# Mutating a nanobody against a LytR/CpsA/Psr protein

The target is a LytR/CpsA/Psr regulator C-terminal domain-containing protein from Gemmatimonadota.

Target sequence: MRRVALAVITLAVGAAGVWWTWQRLAADQSEFPIPGEGDHVAVEVLNATGIDGLARAITRQLRHRGIDVVYFGTAPTDTLQTTIIAVRGADTAVAGRVRDALGVGRIVIDQDPRLLLDASVLLGRDAAPTGHFSP

Starting nanobody, numbered sequentially along the chain: EVQLQESGGGLVQAGGSLRLSCAASGSISSYNVLGWYRQAPGKQREVVAVISSNGRTRYVDSVKGRFTISRDNAKNTVYLQMNSLKPEDTAVYYCNVRKSFSSPDDEWGKGTLVTVSS

Backbone model:
Amino acid sequence: MRRVALAVITLAVGAAGVWWTWQRLAADQSEFPIPGEGDHVAVEVLNATGIDGLARAITRQLRHRGIDVVYFGTAPTDTLQTTIIAVRGADTAVAGRVRDALGVGRIVIDQDPRLLLDASVLLGRDAAPTGHFSP
Amino acid sequence: EVQLQESGGGLVQAGGSLRLSCAASGSISSYNVLGWYRQAPGKQREVVAVISSNGRTRYVDSVKGRFTISRDNAKNTVYLQMNSLKPEDTAVYYCNVRKSFSSPDDEWGKGTLVTVSS
């Protein structure tokens, strides 16, 4: 009786954990409305800090300011202190709009028109909220 | 690393349609930015379309409304549906995969020729 009940509970907890993880992964990239048509500034946001949830939080902030975050994820490094805003498209002024929406960042010019992207945002620790940050 | 092979190119009349496929030798699920590029004779390679892992797509202006990029991770394949083809769409079409937009490490296909006759 107890061994069968324990096995059932363990399987149910495991299945619920897998289902919950899958639901969170499926929802992560679609949390905010897809931007409509028009000439929005299109960026990628990469977390280079190791702070869980930072790219998602900054994506929410940028999207509220009208910036089209077309991808957010994790950078290969996790030790960046100063956020970098790399201009990818022809319009170098776009980085100032991203900087204003973000509140931090050093602007670098590293254009690549093959990306179909206006800028890459590499989040450093200076982009993390001071005080009460809970991911 | 994966190897990419395009197919579905050929000769088509203006106004016609083609569907390009890019088959990968292994899983593409770890590549977050997939794209199609083209190179016309005497021109530099240009971007046509990109798709990110969350399904967002972007297109060069000259193909918006006519071309659709898509992917099937289970088949490790990227597609380009090309409708309302014009002679200026004539080019060798290449697929490309990369980890993120800014990643320096990418993989290119060998290309497939599309010729659109008037």
């Amino acid at each position: 009786m107890r061994r069968v009940a324990l096995a059932v509970i363990t399987l149910a907890v495991g299945a619920a954990g897998v289902w919950w993880t899958w639901q969170r992964l499926a929802a992560d990239q679609s949390e905010f409305p897809i931007p409509g048509e028009g000439d929005h500034v299109a960026v990628e946001v990469l977390n280079a800090t190791g702070i869980d949830g930072l790219a998602r939080a900054i994506t929410r902030q940028l999207r509220h300011r009208g910036i089209d975050v077309v991808y957010f994820g994790t950078a290969p490094t996790d030790t960046l202190q100063t956020t970098i805003i790399a201009v990818r498209g022809a319009d170098t002024a776009v980085a100032g709009r991203v900087r204003d929406a973000l509140g931090v960042g050093r602007i670098v010019i590293d254009q690549d028109p093959r990306l179909l992207l206006d800028a890459s945002v590499l989040l450093g620790r200076d982009a993390a909220p001071t005080g009460h940050f809970s991911p | 690393e994966v190897q990419l092979q395009e197919s579905g190119g050929g000769l088509v009349q203006a106004g016609g349609s083609l569907r390009l496929s890019c088959a990968a030798s292994g899983s593409i699920s770890s590549y977050n930015v997939l794209g199609w590029y083209r190179q016309a004779p005497g021109k530099q390679r240009e971007v046509v379309a990109v798709i990110s892992s969350n399904g967002r797509t972007r297109y060069v202006d000259s193909v918006k409304g006519r071309f659709t990029i898509s992917r099937d991770n289970a088949k490790n394949t990227v597609y380009l549906q090309m409708n309302s083809l014009k002679p200026e769409d004539t080019a060798v079409y290449y697929c490309n995969v990369r980890k993120s937009f800014s990643s320096p490490d990418d993989e290119w296909g060998k290309g497939t020729l599309v010729t659109v006759s008037s």

All structures and binding effects here are computer predictions rather than experimental measurements.

## The CDR3 and CDR1 loops

What does Phe101Leu do in the nanobody's CDR3, where Phe101 lies against the target's Glu44, Val70, Tyr71, Leu115 and Leu117? Computed binding goes down sharply, and the starting design remains the reference, the best design so far. Leucine keeps a backbone hydrogen bond to Glu44 but touches only Glu44 and Leu117, and the nanobody's Arg58 loses contact with target Ala42. This patch probably needs a broad aromatic ring to cover it.

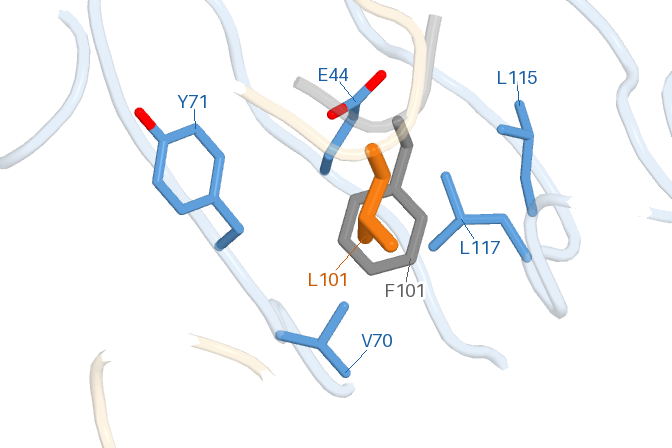
Phe101Leu, with the old side chain in gray, the new one in orange, and target Glu44, Val70, Tyr71, Leu115 and Leu117 in blue. Only one of the repeated predictions is pictured each time, with dashes for its possible hydrogen bonds; only those that persist from model to model count as bonds in the text.

How about Ser30Asn, at a CDR1 position with no lasting target contact? The mutation is predicted to be neutral and is not kept. Asparagine doesn't engage the target either, so one polar group likely just replaces another outside the interface.

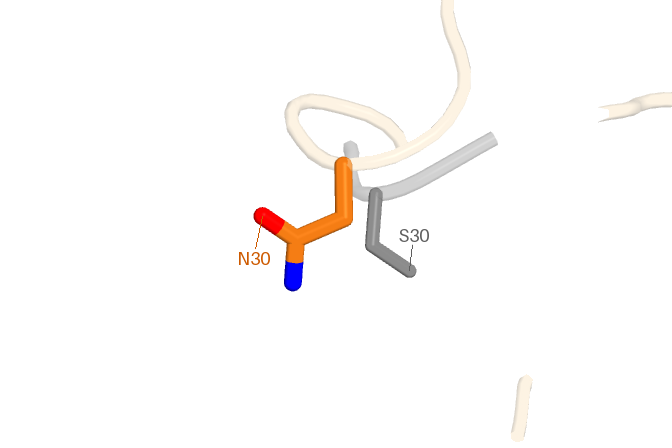
Ser30Asn, with no target residue near enough to draw.

## CDR2 and the target's Leu116

Val50 in CDR2 rests against the target's Leu116, so what comes of adding a carbon with Val50Ile? Computed binding hardly moves, and valine stays. Isoleucine reaches target Leu115 as well as Leu116, while the nanobody's Tyr37 loses its packing against target Arg114. The two changes may cancel out.

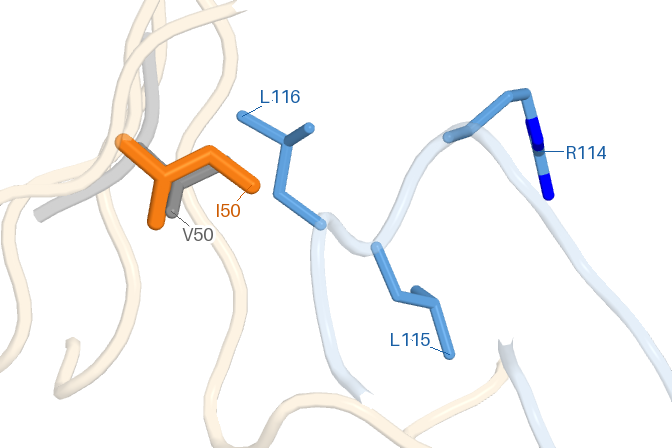
Val50Ile beside target Arg114, Leu115 and Leu116.

What if Val50Asp replaces that same neighbor of target Leu116 with an acid? This is predicted to weaken binding greatly, and the reference stands. The mutant has no reliably modelled position on the target, so its contacts are unknown. A likely cause is the cost of stripping water from a charged group to bury it against leucine.

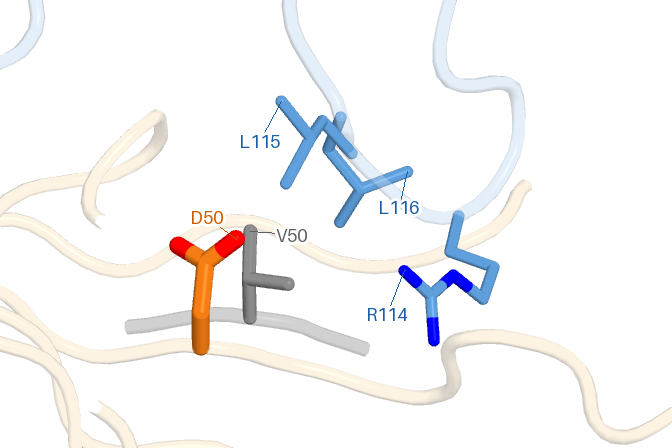
Val50Asp with target Arg114, Leu115 and Leu116.

Arg58 in CDR2 touches the target's Ala42 and Leu116 and hydrogen-bonds to the Leu116 backbone. Does removing its charge with Arg58Gln matter? Predicted binding is about the same, so arginine remains. Glutamine preserves both interactions with Leu116 and meets target Val70 instead of Ala42, while the nanobody's Phe101 loses touch with target Leu115. Reach and hydrogen bonding seem to count for more than charge here.

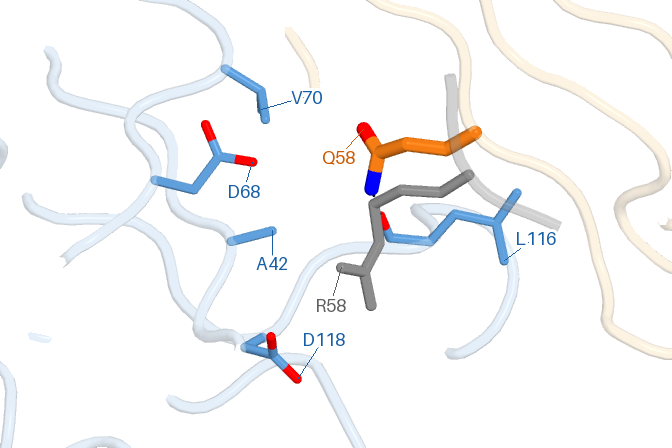
Arg58Gln among target Ala42, Asp68, Val70, Leu116 and Asp118.

## Around the target's Tyr71

How does Phe101Tyr fare, adding a hydroxyl to the ring that contacts target Glu44, Val70, Tyr71, Leu115 and Leu117? It is predicted to strengthen binding, and this mutant becomes the reference. Tyrosine retains the backbone hydrogen bond to Glu44 and all those neighbors except Leu115. Its ring presumably preserves the fit, but no new hydrogen bond appears, and the contacts don't explain the gain.

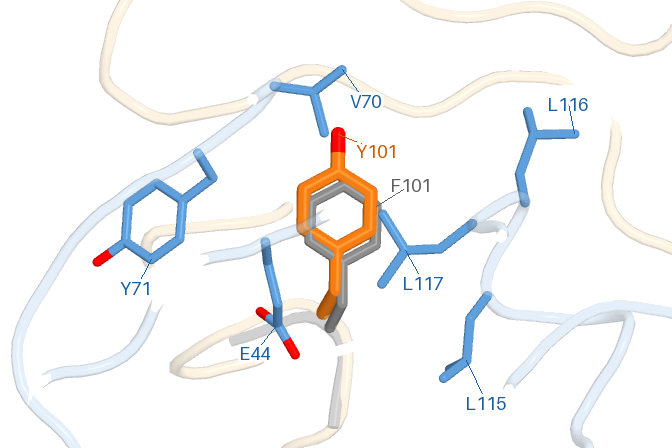
Phe101Tyr with target Glu44, Val70, Tyr71, Leu115, Leu116 and Leu117.

Further along CDR3, Asp105 has no consistent partner on the target. What happens when Asp105Glu lengthens it? Computed binding stays level, and the reference is unchanged. Glutamate carries the same charge and also finds no partner, which probably explains the indifference.

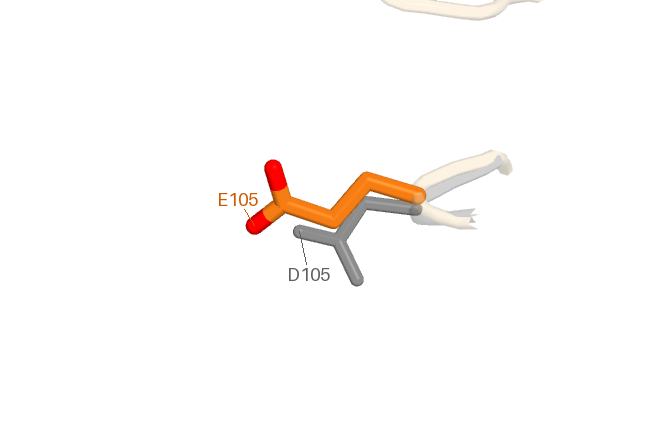
Asp105Glu, with the old nanobody overlaid on the new pose and no target residue close enough to show.

Does Ile28Leu make a difference in CDR1, where isoleucine makes no stable contact with the target? The swap is predicted to be neutral and is set aside. Leucine also stays clear of the interface, and the loop apparently accepts either hydrophobic shape.

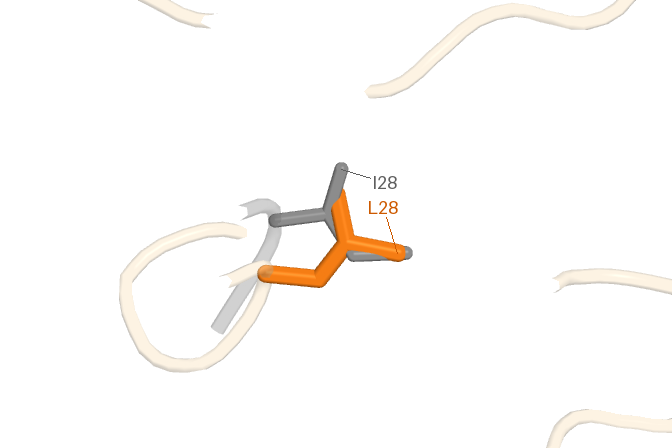
Ile28Leu, with no target residue within drawing range.

Asn32 in CDR1 leans on the target's Tyr71 and hydrogen-bonds to it. What follows when Asn32Gly removes the side chain? Computed binding goes up, and Gly32 joins Tyr101 in the reference. Glycine only grazes Tyr71, but the backbone of the nanobody's Lys99 now forms a hydrogen bond with that residue. Asparagine may have held Tyr71 in a less favorable arrangement, a reminder that an existing hydrogen bond can compete with an alternative.

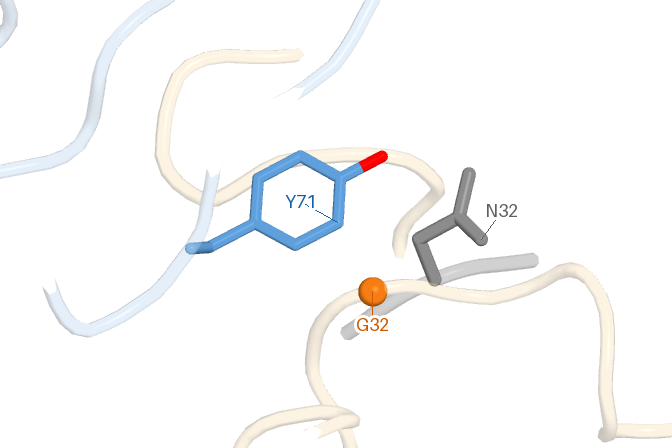
Asn32Gly next to target Tyr71.

## Near the target's Arg114

Arg98 in CDR3 sits close to another positive charge, the target's Arg114. What is the effect of an uncharged replacement, Arg98Leu? The result is a large predicted loss, so arginine stays. No trustworthy bound arrangement emerges, and the earlier contacts don't account for this, since removing repulsion would ordinarily help. Arginine may support the shape of CDR3 or suit a partly water-exposed spot.

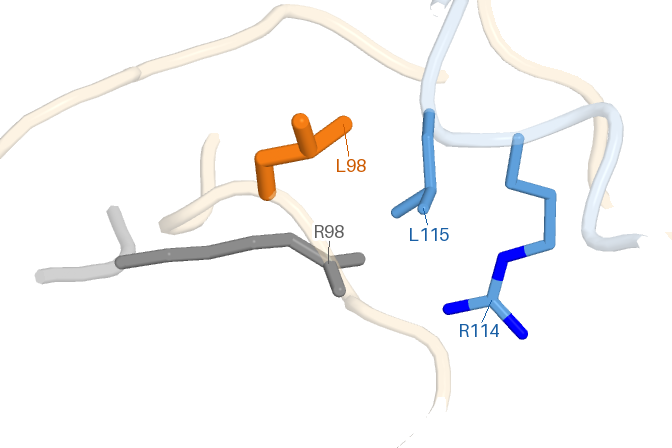
Arg98Leu overlaid on the reference pose, with target Arg114 and Leu115.

## The surface from Asp68 to Pro76 of the target

Ser53 in CDR2 just brushes the target's Tyr71. Does the extra methyl group of Ser53Thr register? Predicted binding is essentially unchanged, and serine is retained. Threonine makes the same glancing contact, so the methyl probably buries little additional surface.

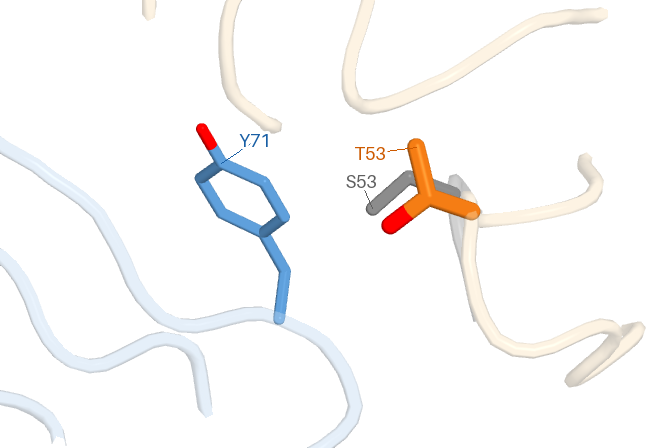
Ser53Thr near target Tyr71.

What about Arg56Ser, which shortens a CDR2 residue that forms a salt bridge with target Asp68 and lies against Val70? It is predicted to be neutral, and the reference keeps arginine. Serine maintains the Val70 contact without the salt bridge. That charge pair may contribute little overall, as often happens when water can satisfy both partners.

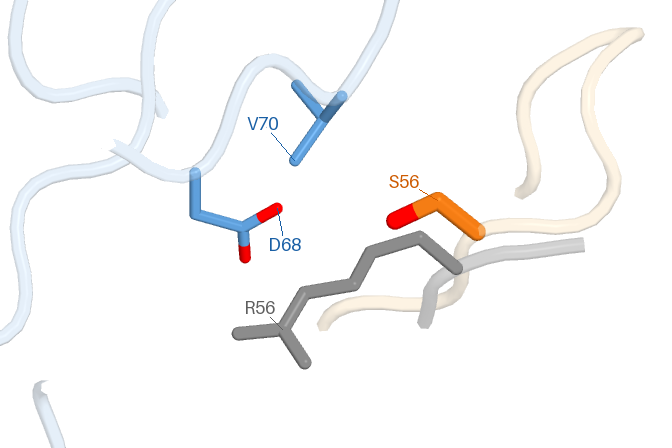
Arg56Ser with target Asp68 and Val70.

Ser100 in CDR3 sits against the target's Leu46 and Tyr71. How does the much bulkier Ser100Phe compare? The mutation is predicted to boost binding, and Phe100 enters the reference alongside Gly32 and Tyr101. The ring keeps both contacts and extends to target Pro76. It likely buries a hydrophobic surface that small, polar serine covers poorly.

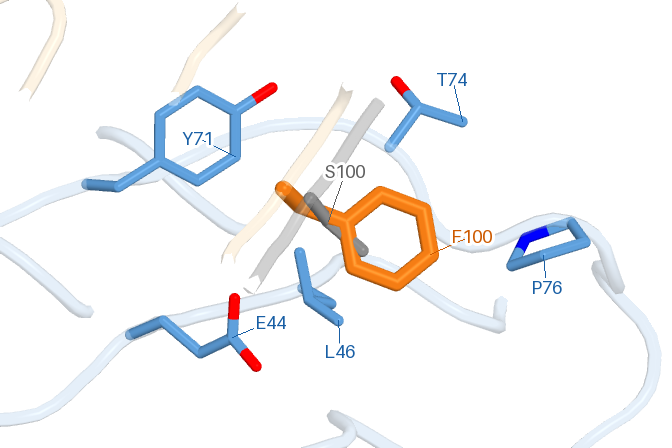
Ser100Phe among target Glu44, Leu46, Tyr71, Thr74 and Pro76.

With Phe100 in place, the nanobody's Arg56 touches target Asp68 and Val70 and still forms its salt bridge. What does Arg56Ser do in this setting? Computed binding again holds steady, and the mutation is not adopted. Only the Val70 contact survives, adding to the evidence that the salt bridge is dispensable.

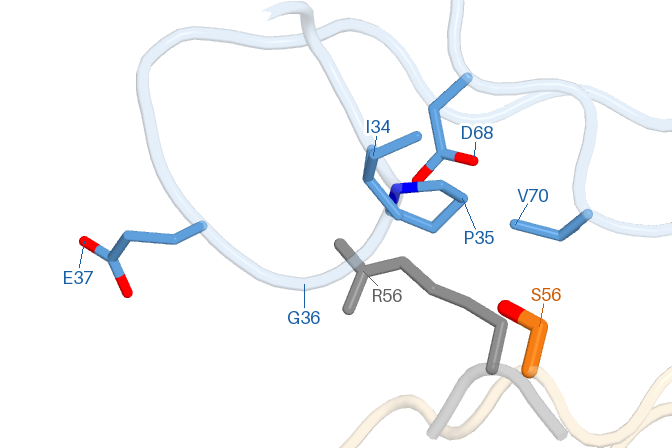
Arg56Ser with target Asp68, Val70 and the stretch from Ile34 to Glu37.

Gly32 in CDR1 makes only faint contact with target Tyr71, so what happens when Gly32His installs a ring? There is no clear predicted gain or loss, and glycine stays. Histidine settles against Tyr71, while the hydrogen bond from the nanobody's Lys99 backbone disappears. This looks like an even trade, and it suggests that asparagine's drawback is something other than size alone.

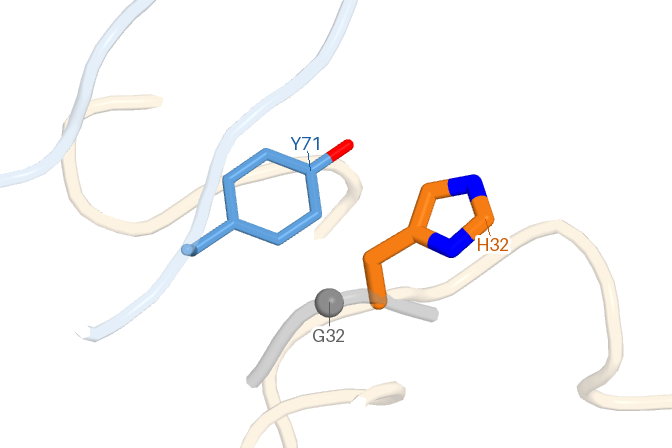
Gly32His beside target Tyr71.

## CDR3 at positions 100 and 98

How does the complex respond to Phe100Gly, which deletes the ring lying across target Leu46, Tyr71 and Pro76? The change is predicted to diminish binding, so phenylalanine remains. Glycine merely skims target Glu44 and Tyr71. Both serine and glycine trail phenylalanine here, which points to the value of hydrophobic coverage, though glycine may also loosen the loop.

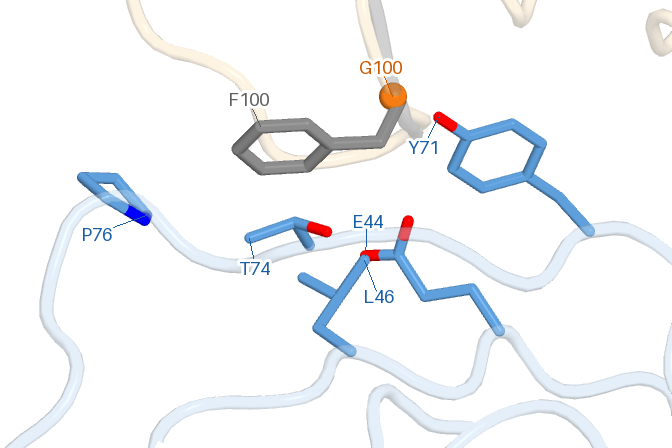
Phe100Gly with target Glu44, Leu46, Tyr71, Thr74 and Pro76.

In the current reference, the nanobody's Arg98 lightly contacts target Arg114 and Leu115. What does an aromatic replacement, Arg98Phe, bring? It is predicted to be strongly deleterious and is dropped. Like the leucine mutant, this one cannot be placed on the target with confidence. Such light contacts don't explain the loss, but the two results suggest that a hydrophobic side chain cannot fill arginine's role.

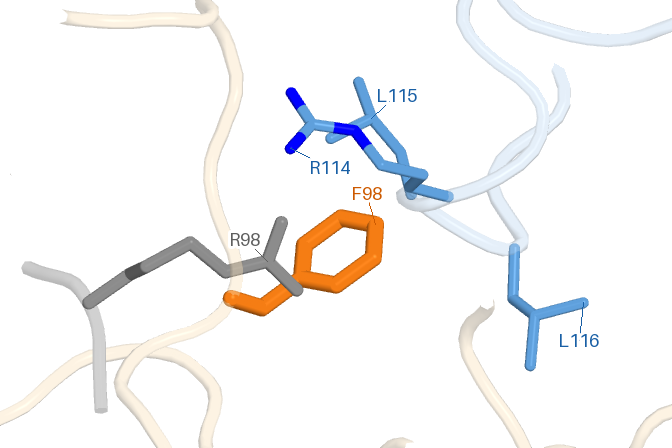
Arg98Phe superimposed on the reference pose, with target Arg114, Leu115 and Leu116.

## The whole interface

The best design combines Asn32Gly, Ser100Phe and Phe101Tyr. Its computed binding is far stronger than that of the starting nanobody, and its interface is modelled with confidence.

Final sequence: EVQLQESGGGLVQAGGSLRLSCAASGSISSYGVLGWYRQAPGKQREVVAVISSNGRTRYVDSVKGRFTISRDNAKNTVYLQMNSLKPEDTAVYYCNVRKFYSSPDDEWGKGTLVTVSS

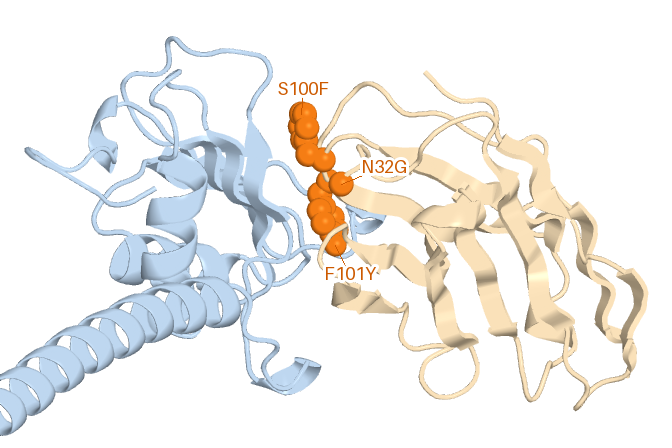
The final complex, with the target in pale blue, the nanobody in pale orange, and Asn32Gly, Ser100Phe and Phe101Tyr as orange spheres.

The predictions favor a binder with neighboring aromatic rings in CDR3: Phe100 over the target's Leu46, Tyr71 and Pro76, and Tyr101 against its Glu44, Val70, Tyr71 and Leu117. Hydrogen bonds flank the rings, running from the binder's Tyr101 backbone and Ser102 to target Glu44, and from its Lys99 backbone to target Tyr71. At binder position 32, glycine is preferred to asparagine, and histidine does about as well as glycine.

Against the target's Leu116, the predictions favor a hydrophobic valine or isoleucine at binder position 50 and a long hydrogen-bonding residue, arginine or glutamine, at 58. The binder's Tyr37 and Val47 also meet target Arg114, and its Ser52 hydrogen-bonds to the backbone of target Val70, though no mutant tests these positions.

Conservative swaps at binder positions 28, 30, 53 and 105 make little predicted difference, as does losing the Arg56 salt bridge. The changes to avoid, as far as computed binding goes, are an acid at 50, a tiny residue at 100, leucine in place of the ring at 101, and a hydrophobic replacement for Arg98.